Side-chain variants of a minibinder against a Ligilactobacillus DUF1934 protein

The starting design is a helical minibinder of 86 residues that lays its second helix across the strands and loops of its target, a DUF1934 domain-containing protein from Ligilactobacillus. All structures and binding effects here are computed predictions, and experiments might show otherwise.

Target sequence: MIHLETQSIQEGEVNNLVQDVPGQFFNMGRTIYLRFQEKLSGQDAAMVTFKINGNGEVQLTRQAGQMRSRMFFIANRKIEARYQTPYGMLPLETVTPKMSVSVSEHPDSGQISIDYELLSNGRKLGQYKIRLHFTA

Starting binder: MTLEELQKKIKGLMDEMAKYAKILGEDYLELLVAFFSVHNRVNNRYQHLKNQGASDEKIAKALEKFAGQLEEIKAEYLKVLKEKQN

This is the structural model for those sequences.
Amino acid sequence: MIHLETQSIQEGEVNNLVQDVPGQFFNMGRTIYLRFQEKLSGQDAAMVTFKINGNGEVQLTRQAGQMRSRMFFIANRKIEARYQTPYGMLPLETVTPKMSVSVSEHPDSGQISIDYELLSNGRKLGQYKIRLHFTA
Amino acid sequence: MTLEELQKKIKGLMDEMAKYAKILGEDYLELLVAFFSVHNRVNNRYQHLKNQGASDEKIAKALEKFAGQLEEIKAEYLKVLKEKQN
């Protein structure tokens, strides 16, 4: 079971979304995968994958229709994000001022906390907060 | 206008913009980013207000500004298309 809270701040406008969805947890030793389907009113269903590396890096992939995004989160690093659209690839970047990840066993559970900014050509498009809790 | 009518209008603008984006491709990435950004804001705003139980009337009012923004981006695309023909 996954509890996901997301907040976006774009052009000074704050939007919040809360989702409680079933999900899959895969522990590959050094790498942990969380996968779930996001079903939002008026949108194509999206397949969302969080990849948690042992070195504290998090990768977020979202696939919905012809849209595919891949973002990388490493504390205090600016990293190119891949946003593939039917109209072309958007050259975006992420900056992650704050993040934390914790995972426990027996039962398998954990949380992901990521504060990031999305940029295009050095200009901030928005600020985002991800808060995810899971139990397997 | 009703929320349904506004959503149809926004969808029509998005479909039209997709045609222009396909024609121009990546040549005008700033316009493509702007187009995608407004679409993302429409979706985020809609989901936020629906989650808060806002009425259809309130949601329609909140989304009206995005139709105007999409029309402005469309106008810029059309201007660019005209310039490329010359």

Early in helix 2, binder Leu29, Leu32, Val33 and Phe36 cover a largely hydrophobic target patch that includes Met67, Tyr83, Leu90, Pro91 and Leu125. Binder Ala18 and Ala21 of helix 1 join Leu32 and Phe35 around the target loop residue Tyr87. Further along, binder Asn40, Arg41, Asn44, Arg45 and His48 meet the mostly polar target stretch from Gln10 to Asn16. Each mutant is made from and compared with the baseline, the best design so far, which is initially this one.

1. L32H with H48N leaves predicted binding about level. Binder His32 keeps the leucine's contact with target Tyr87 but not those with Gly88 and Leu90. Binder Asn48, like the histidine, touches target Asn15 and hydrogen bonds to the backbone of Asn16, so an amide seems able to fill this role. Neither edit is carried forward.

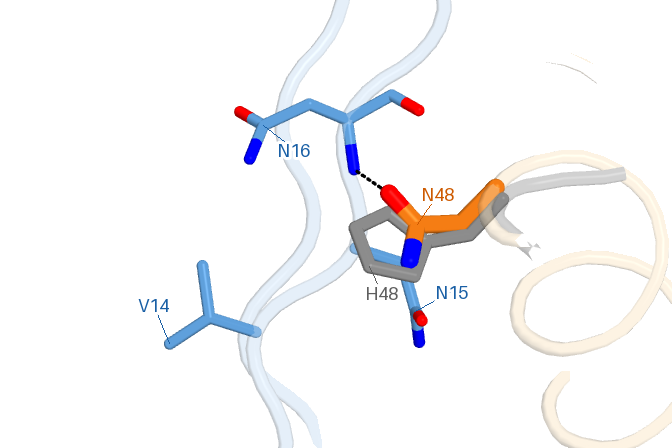
H48N beside target Val14, Asn15 and Asn16, with the old side chain in gray, the new one in orange and target residues in blue. Here and below, any dashes link polar atoms that lie close in one sampled model; a bond that most other predictions lack is treated as absent in the text.

2. A21V makes no appreciable difference to the prediction. The larger side chain on helix 1 meets target Tyr87 as alanine does, and binder Met14 now reaches that ring too. There appears to be room for two more methyl groups but no benefit from them, and Ala21 stays.

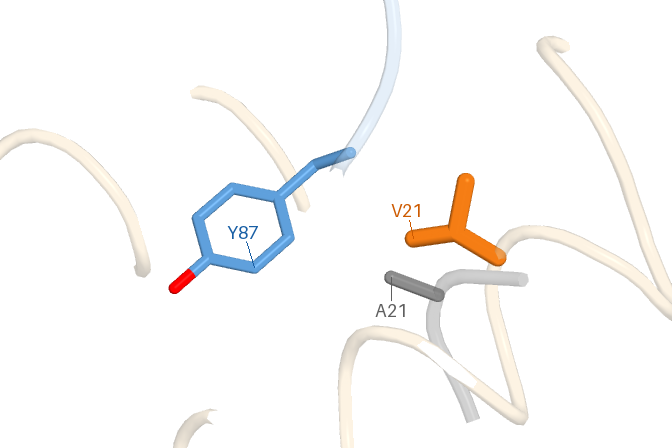
A21V next to target Tyr87.

3. L32W with R41M gives a predicted loss. Binder Trp32 still lies against target Tyr87 and Leu90 but loses Gly88, while binder Met41 keeps the arginine's contacts with target Gln10 and Glu11. The indole may be too bulky beside the loop, or removing a positive charge near the glutamate may be costly. The two effects cannot be separated, and the baseline stands.

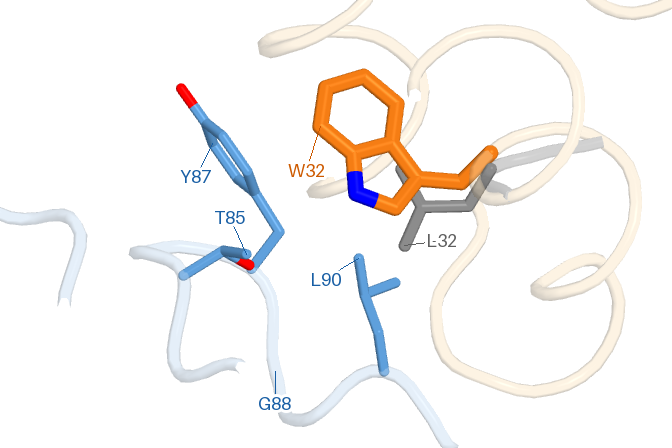
L32W among target Thr85, Tyr87, Gly88 and Leu90.

4. K65Y comes out about even in predicted binding. Binder Lys65 reaches from helix 3 to form a salt bridge with target Glu13, whereas the tyrosine finds no lasting partner. That bridge looks dispensable, perhaps because binder Arg45 also pairs with the glutamate. The edit is not kept.

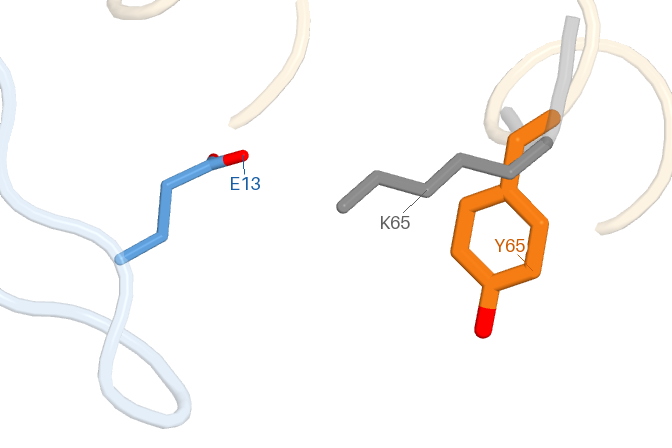
K65Y with target Glu13.

5. With V33M, the prediction is essentially unchanged. The binder's valine on helix 2 touches target Leu125, and the longer methionine meets Leu90 and Leu92 instead. This looks like an even trade within one hydrophobic patch, and the baseline keeps Val33.

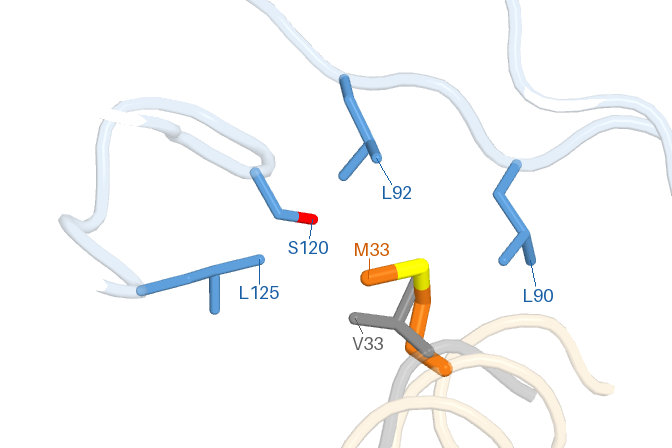
V33M near target Leu90, Leu92, Ser120 and Leu125.

6. A18W brings neither a predicted gain nor a loss. On helix 1, tryptophan adds target Thr85 to the alanine's contact with Tyr87. Binder Lys22 also gains that tyrosine while binder Leu32 loses it, so the large ring may mainly redistribute the packing around the loop. Ala18 remains.

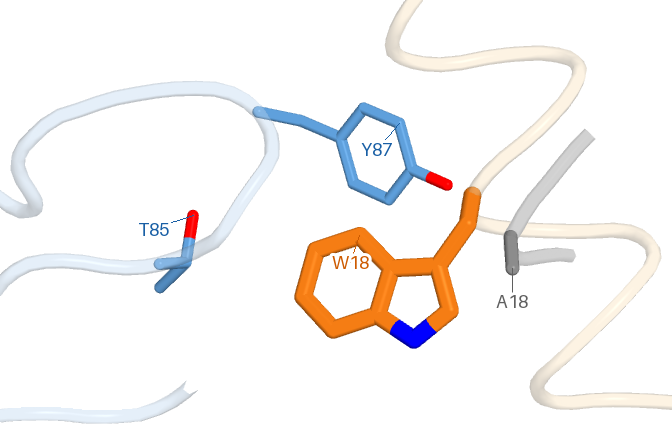
A18W beside target Thr85 and Tyr87.

7. The H48Y mutant is predicted to bind about as well as the baseline. Binder Tyr48 rests against target Asn15 and Asn16 but lacks the histidine's backbone hydrogen bond. Elsewhere, binder Met14, Met17 and His39 engage target Tyr87, while binder Ala18 leaves it and the Lys65 salt bridge disappears. These shifts may offset one another, and the edit is set aside.

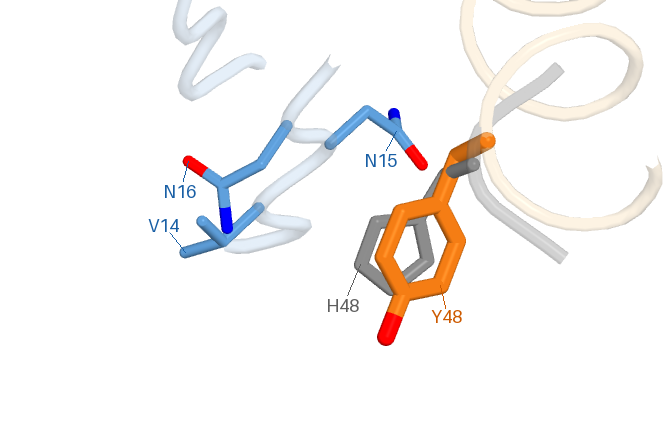
H48Y along target Val14, Asn15 and Asn16.

8. Combining L32V and R45T produces a large predicted loss. The mutant cannot be placed reliably on the target, so its contacts are unknown. In the baseline, binder Arg45 forms a salt bridge with target Glu13 and hydrogen bonds to Asn15 and the Val14 backbone, a network that a short, neutral threonine is unlikely to span. Shortening binder Leu32 beside the target loop could also contribute. Both edits are dropped.

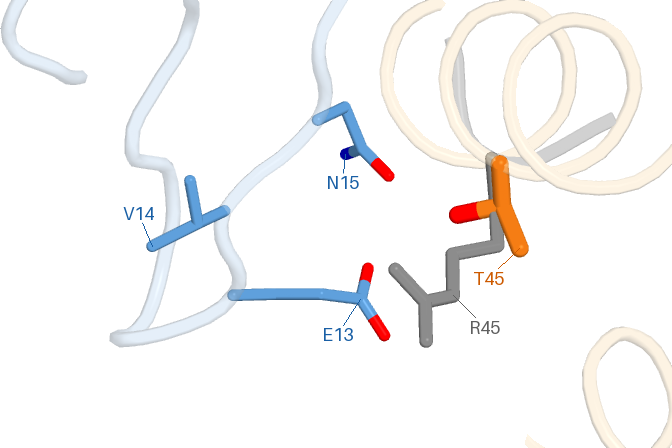
R45T with target Glu13, Val14 and Asn15, the mutant overlaid on the baseline's pose.

9. F36M is roughly neutral for predicted binding. In the middle of helix 2, binder Phe36 touches target Met67, Tyr83, Thr85 and Leu90, of which methionine retains Met67 and Leu90. A long, flexible hydrophobic side chain apparently covers enough of this patch, but the baseline keeps its phenylalanine.

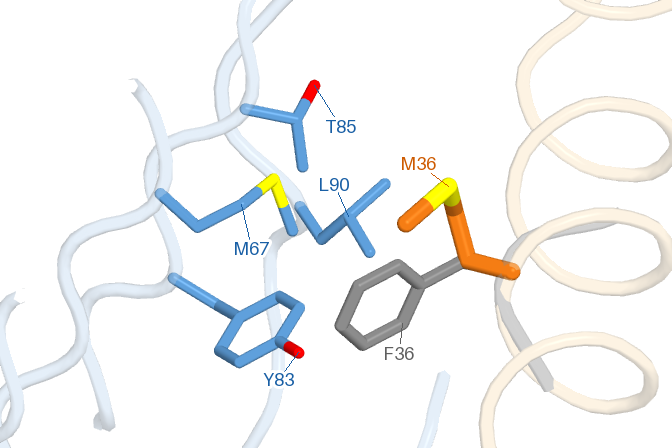
F36M against target Met67, Tyr83, Thr85 and Leu90.

10. L32H with N40T yields a predicted gain, and the pair enters the baseline. Binder Thr40 hydrogen bonds to target Gln10 as the asparagine does, and binder His32 keeps only target Tyr87 of the leucine's partners. Binder Val33 gains target Pro91, binder Phe36 gains target Leu92, and binder Ala18 loses the tyrosine. The same shifts occur in mutant 1 without a gain, which hints at a role for Thr40, but neither edit is tested alone and the contacts do not explain the difference.

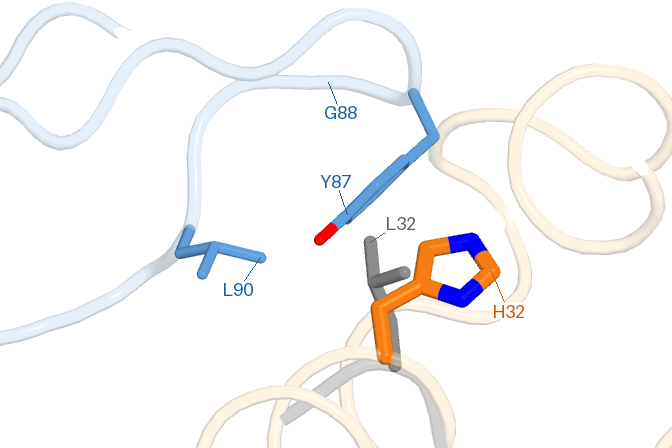
L32H beside target Tyr87, Gly88 and Leu90.

11. Against the new baseline, L29E leaves the prediction flat. Glutamate, early in helix 2, touches target Pro91 as leucine does, suggesting that this edge of the patch tolerates a charge. Among the distant changes, binder Asn51 gains a hydrogen bond to the backbone of target Val18, while binder Tyr46 loses one to target Ser41. Leu29 is retained.

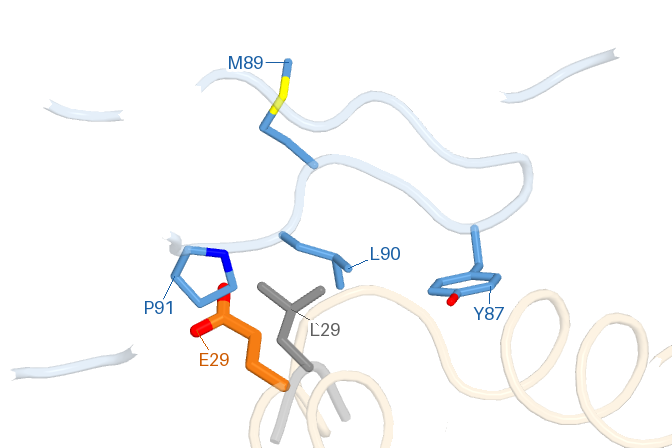
L29E near target Tyr87, Met89, Leu90 and Pro91.

12. F35V gives a large predicted gain and is carried forward. Both the old and the new side chain on helix 2 touch target Tyr87. With valine, binder Ala18 meets target Pro86 and Tyr87, binder Val33 moves from target Pro91 to Leu90, and binder His32 leaves the tyrosine. A plausible reading is that the phenyl ring crowds the target loop, and the smaller hydrophobic residue lets it settle against helix 1.

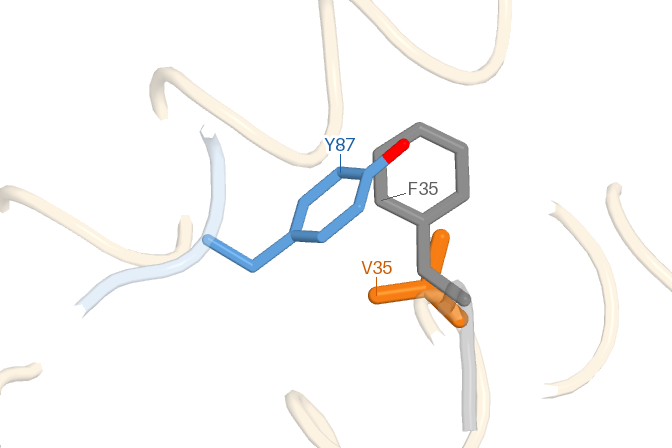
F35V next to target Tyr87.

13. Predicted binding holds steady with R45K. The binder's lysine preserves the salt bridge to target Glu13 and the hydrogen bond to Asn15, though not the bond to the Val14 backbone. A long, positively charged side chain seems to supply most of what this site needs. Arg45 stays in the baseline.

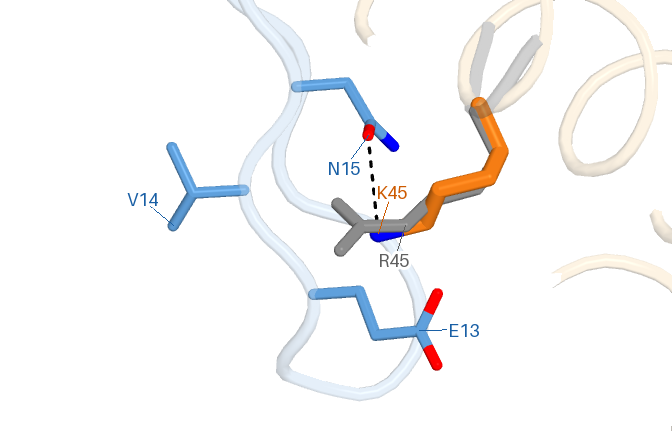
R45K facing target Glu13, Val14 and Asn15.

14. Y46I has little net effect on the prediction. Binder Tyr46 leans on target Ser41, whereas isoleucine only grazes that residue and Gln43 in the same loop. Binder Asn43 and Gln47 pick up contacts with target Gln43, which may compensate for the missing ring. The edit is not adopted.

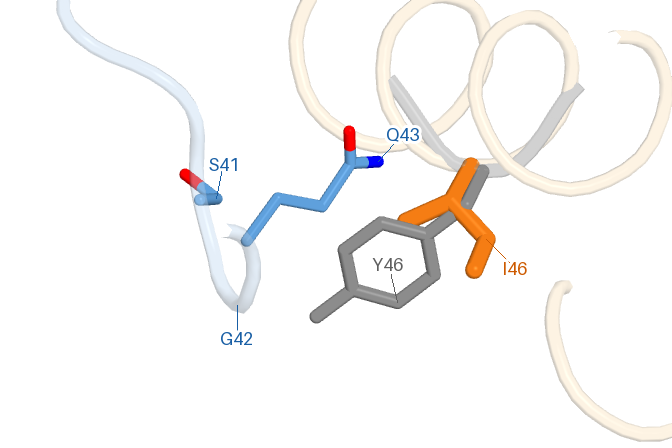
Y46I by target Ser41, Gly42 and Gln43.

15. For F36W, the predicted result is a near tie. Binder Phe36 by now touches target Met67, Tyr83, Thr85, Tyr87, Leu90 and Leu92. Tryptophan exchanges Leu92 for Pro86 and keeps the rest, while binder His39 loses target Met67. The patch seems to accept a larger ring without profiting from it, so Phe36 remains.

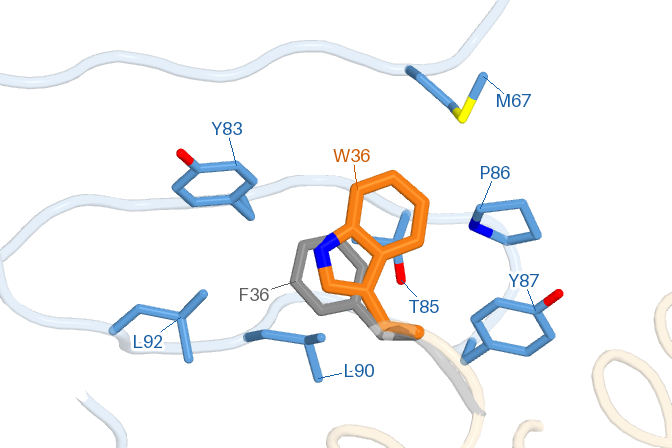
F36W among target Met67, Tyr83, Thr85, Pro86, Tyr87, Leu90 and Leu92.

16. N51H leaves predicted binding much as it is. Late in helix 2, binder Asn51 touches target Leu17, and histidine extends this to Val18. The added strand contact may be too peripheral to matter, and the baseline is unchanged.

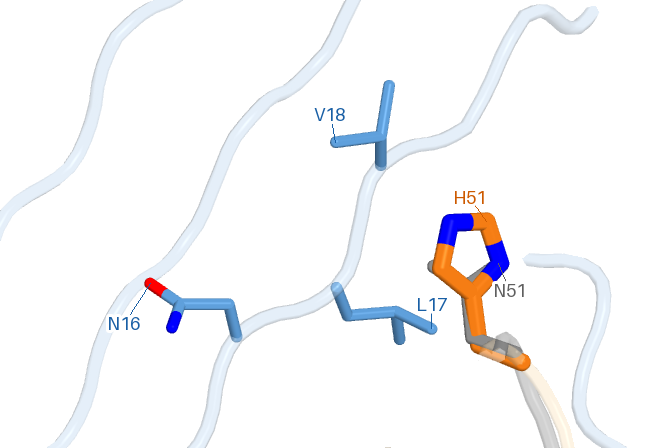
N51H along target Asn16, Leu17 and Val18.

17. A21M with H48E results in a large predicted loss. Binder Met21 still meets target Tyr87, and binder Glu48 keeps the histidine's contacts while adding a hydrogen bond to target Asn15. However, binder Val33, Val35 and Phe36 lose target Leu90, Tyr87 and Met67, respectively. The long methionine may displace the loop, or the new negative charge may be unwelcome on the strand bearing target Glu13. Neither edit is isolated, and neither is kept.

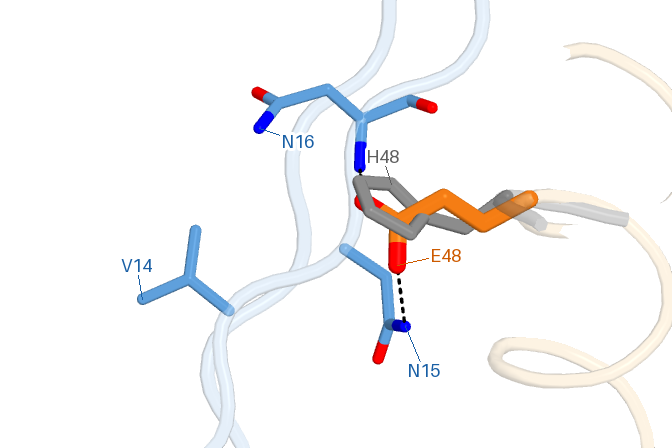
H48E beside target Val14, Asn15 and Asn16.

18. The mutant carrying A21I and F36A shows a large predicted loss. Binder Ile21 maintains the contact with target Tyr87, but binder Ala36 merely brushes target Leu90 where phenylalanine spans the patch. Binder Ala18, Val33 and Val35 also lose contacts nearby. Stripping away the ring is the likelier cause, although added bulk at binder position 21 may share the blame. The baseline stands.

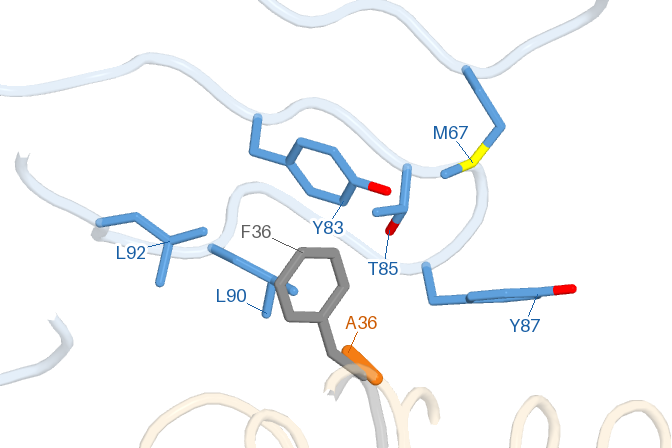
F36A with target Met67, Tyr83, Thr85, Tyr87, Leu90 and Leu92.

19. Pairing L29F with F36I leads to a predicted loss. Binder Phe29 keeps target Pro91 and adds Asn121, while binder Ile36 holds target Thr85, Tyr87 and Leu90 but gives up Met67, Tyr83 and Leu92. Phenylalanine, methionine and tryptophan all reach target Met67, so isoleucine may be too short, though an effect of Phe29 cannot be excluded. Both edits are discarded.

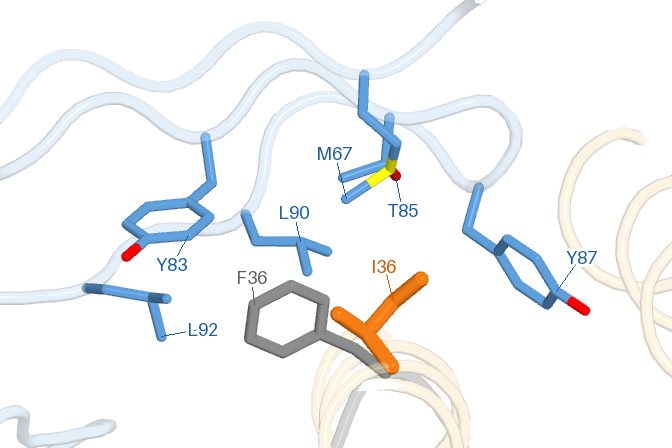
F36I against target Met67, Tyr83, Thr85, Tyr87, Leu90 and Leu92.

The best design overall is mutant 12, which carries L32H, F35V and N40T. It shows a large predicted gain over the start, and its interface is modelled with confidence.

Final binder: MTLEELQKKIKGLMDEMAKYAKILGEDYLELHVAVFSVHTRVNNRYQHLKNQGASDEKIAKALEKFAGQLEEIKAEYLKVLKEKQN

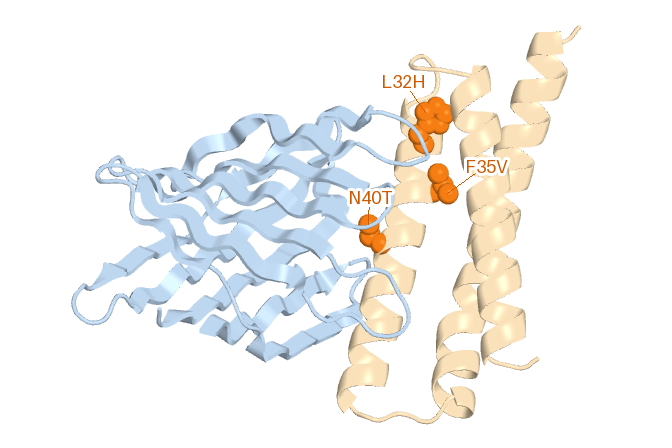
The whole final complex, with the target in pale blue, the binder in pale orange and the side chains that differ from the start as orange spheres.

The predictions favor a binder whose second helix joins a hydrophobic anchor to a polar network. Binder position 36 appears to be that anchor and suits a large, far-reaching side chain over target Met67, Tyr83 and Leu90: phenylalanine, with tryptophan or methionine comparable where tried. Beside target Tyr87, valine is strongly favored over phenylalanine at binder position 35, and alanine suffices at 18 and 21.

On the polar side, the predictions favor arginine or lysine at binder position 45, facing target Glu13 and Asn15. Binder Thr40, bonded to target Gln10, is favored in combination with His32, and binder position 48 accepts histidine, tyrosine or, alongside L32H, asparagine. Single edits at binder positions 29, 33, 46, 51 and 65 change little.

The features to avoid are less certain, because every predicted loss comes from paired edits. The main suspects on the binder are a short side chain at 36 and a short, neutral one at 45. Caution also applies to tryptophan at 32, loss of the charge at 41, an acid at 48 and residues larger than valine at 21.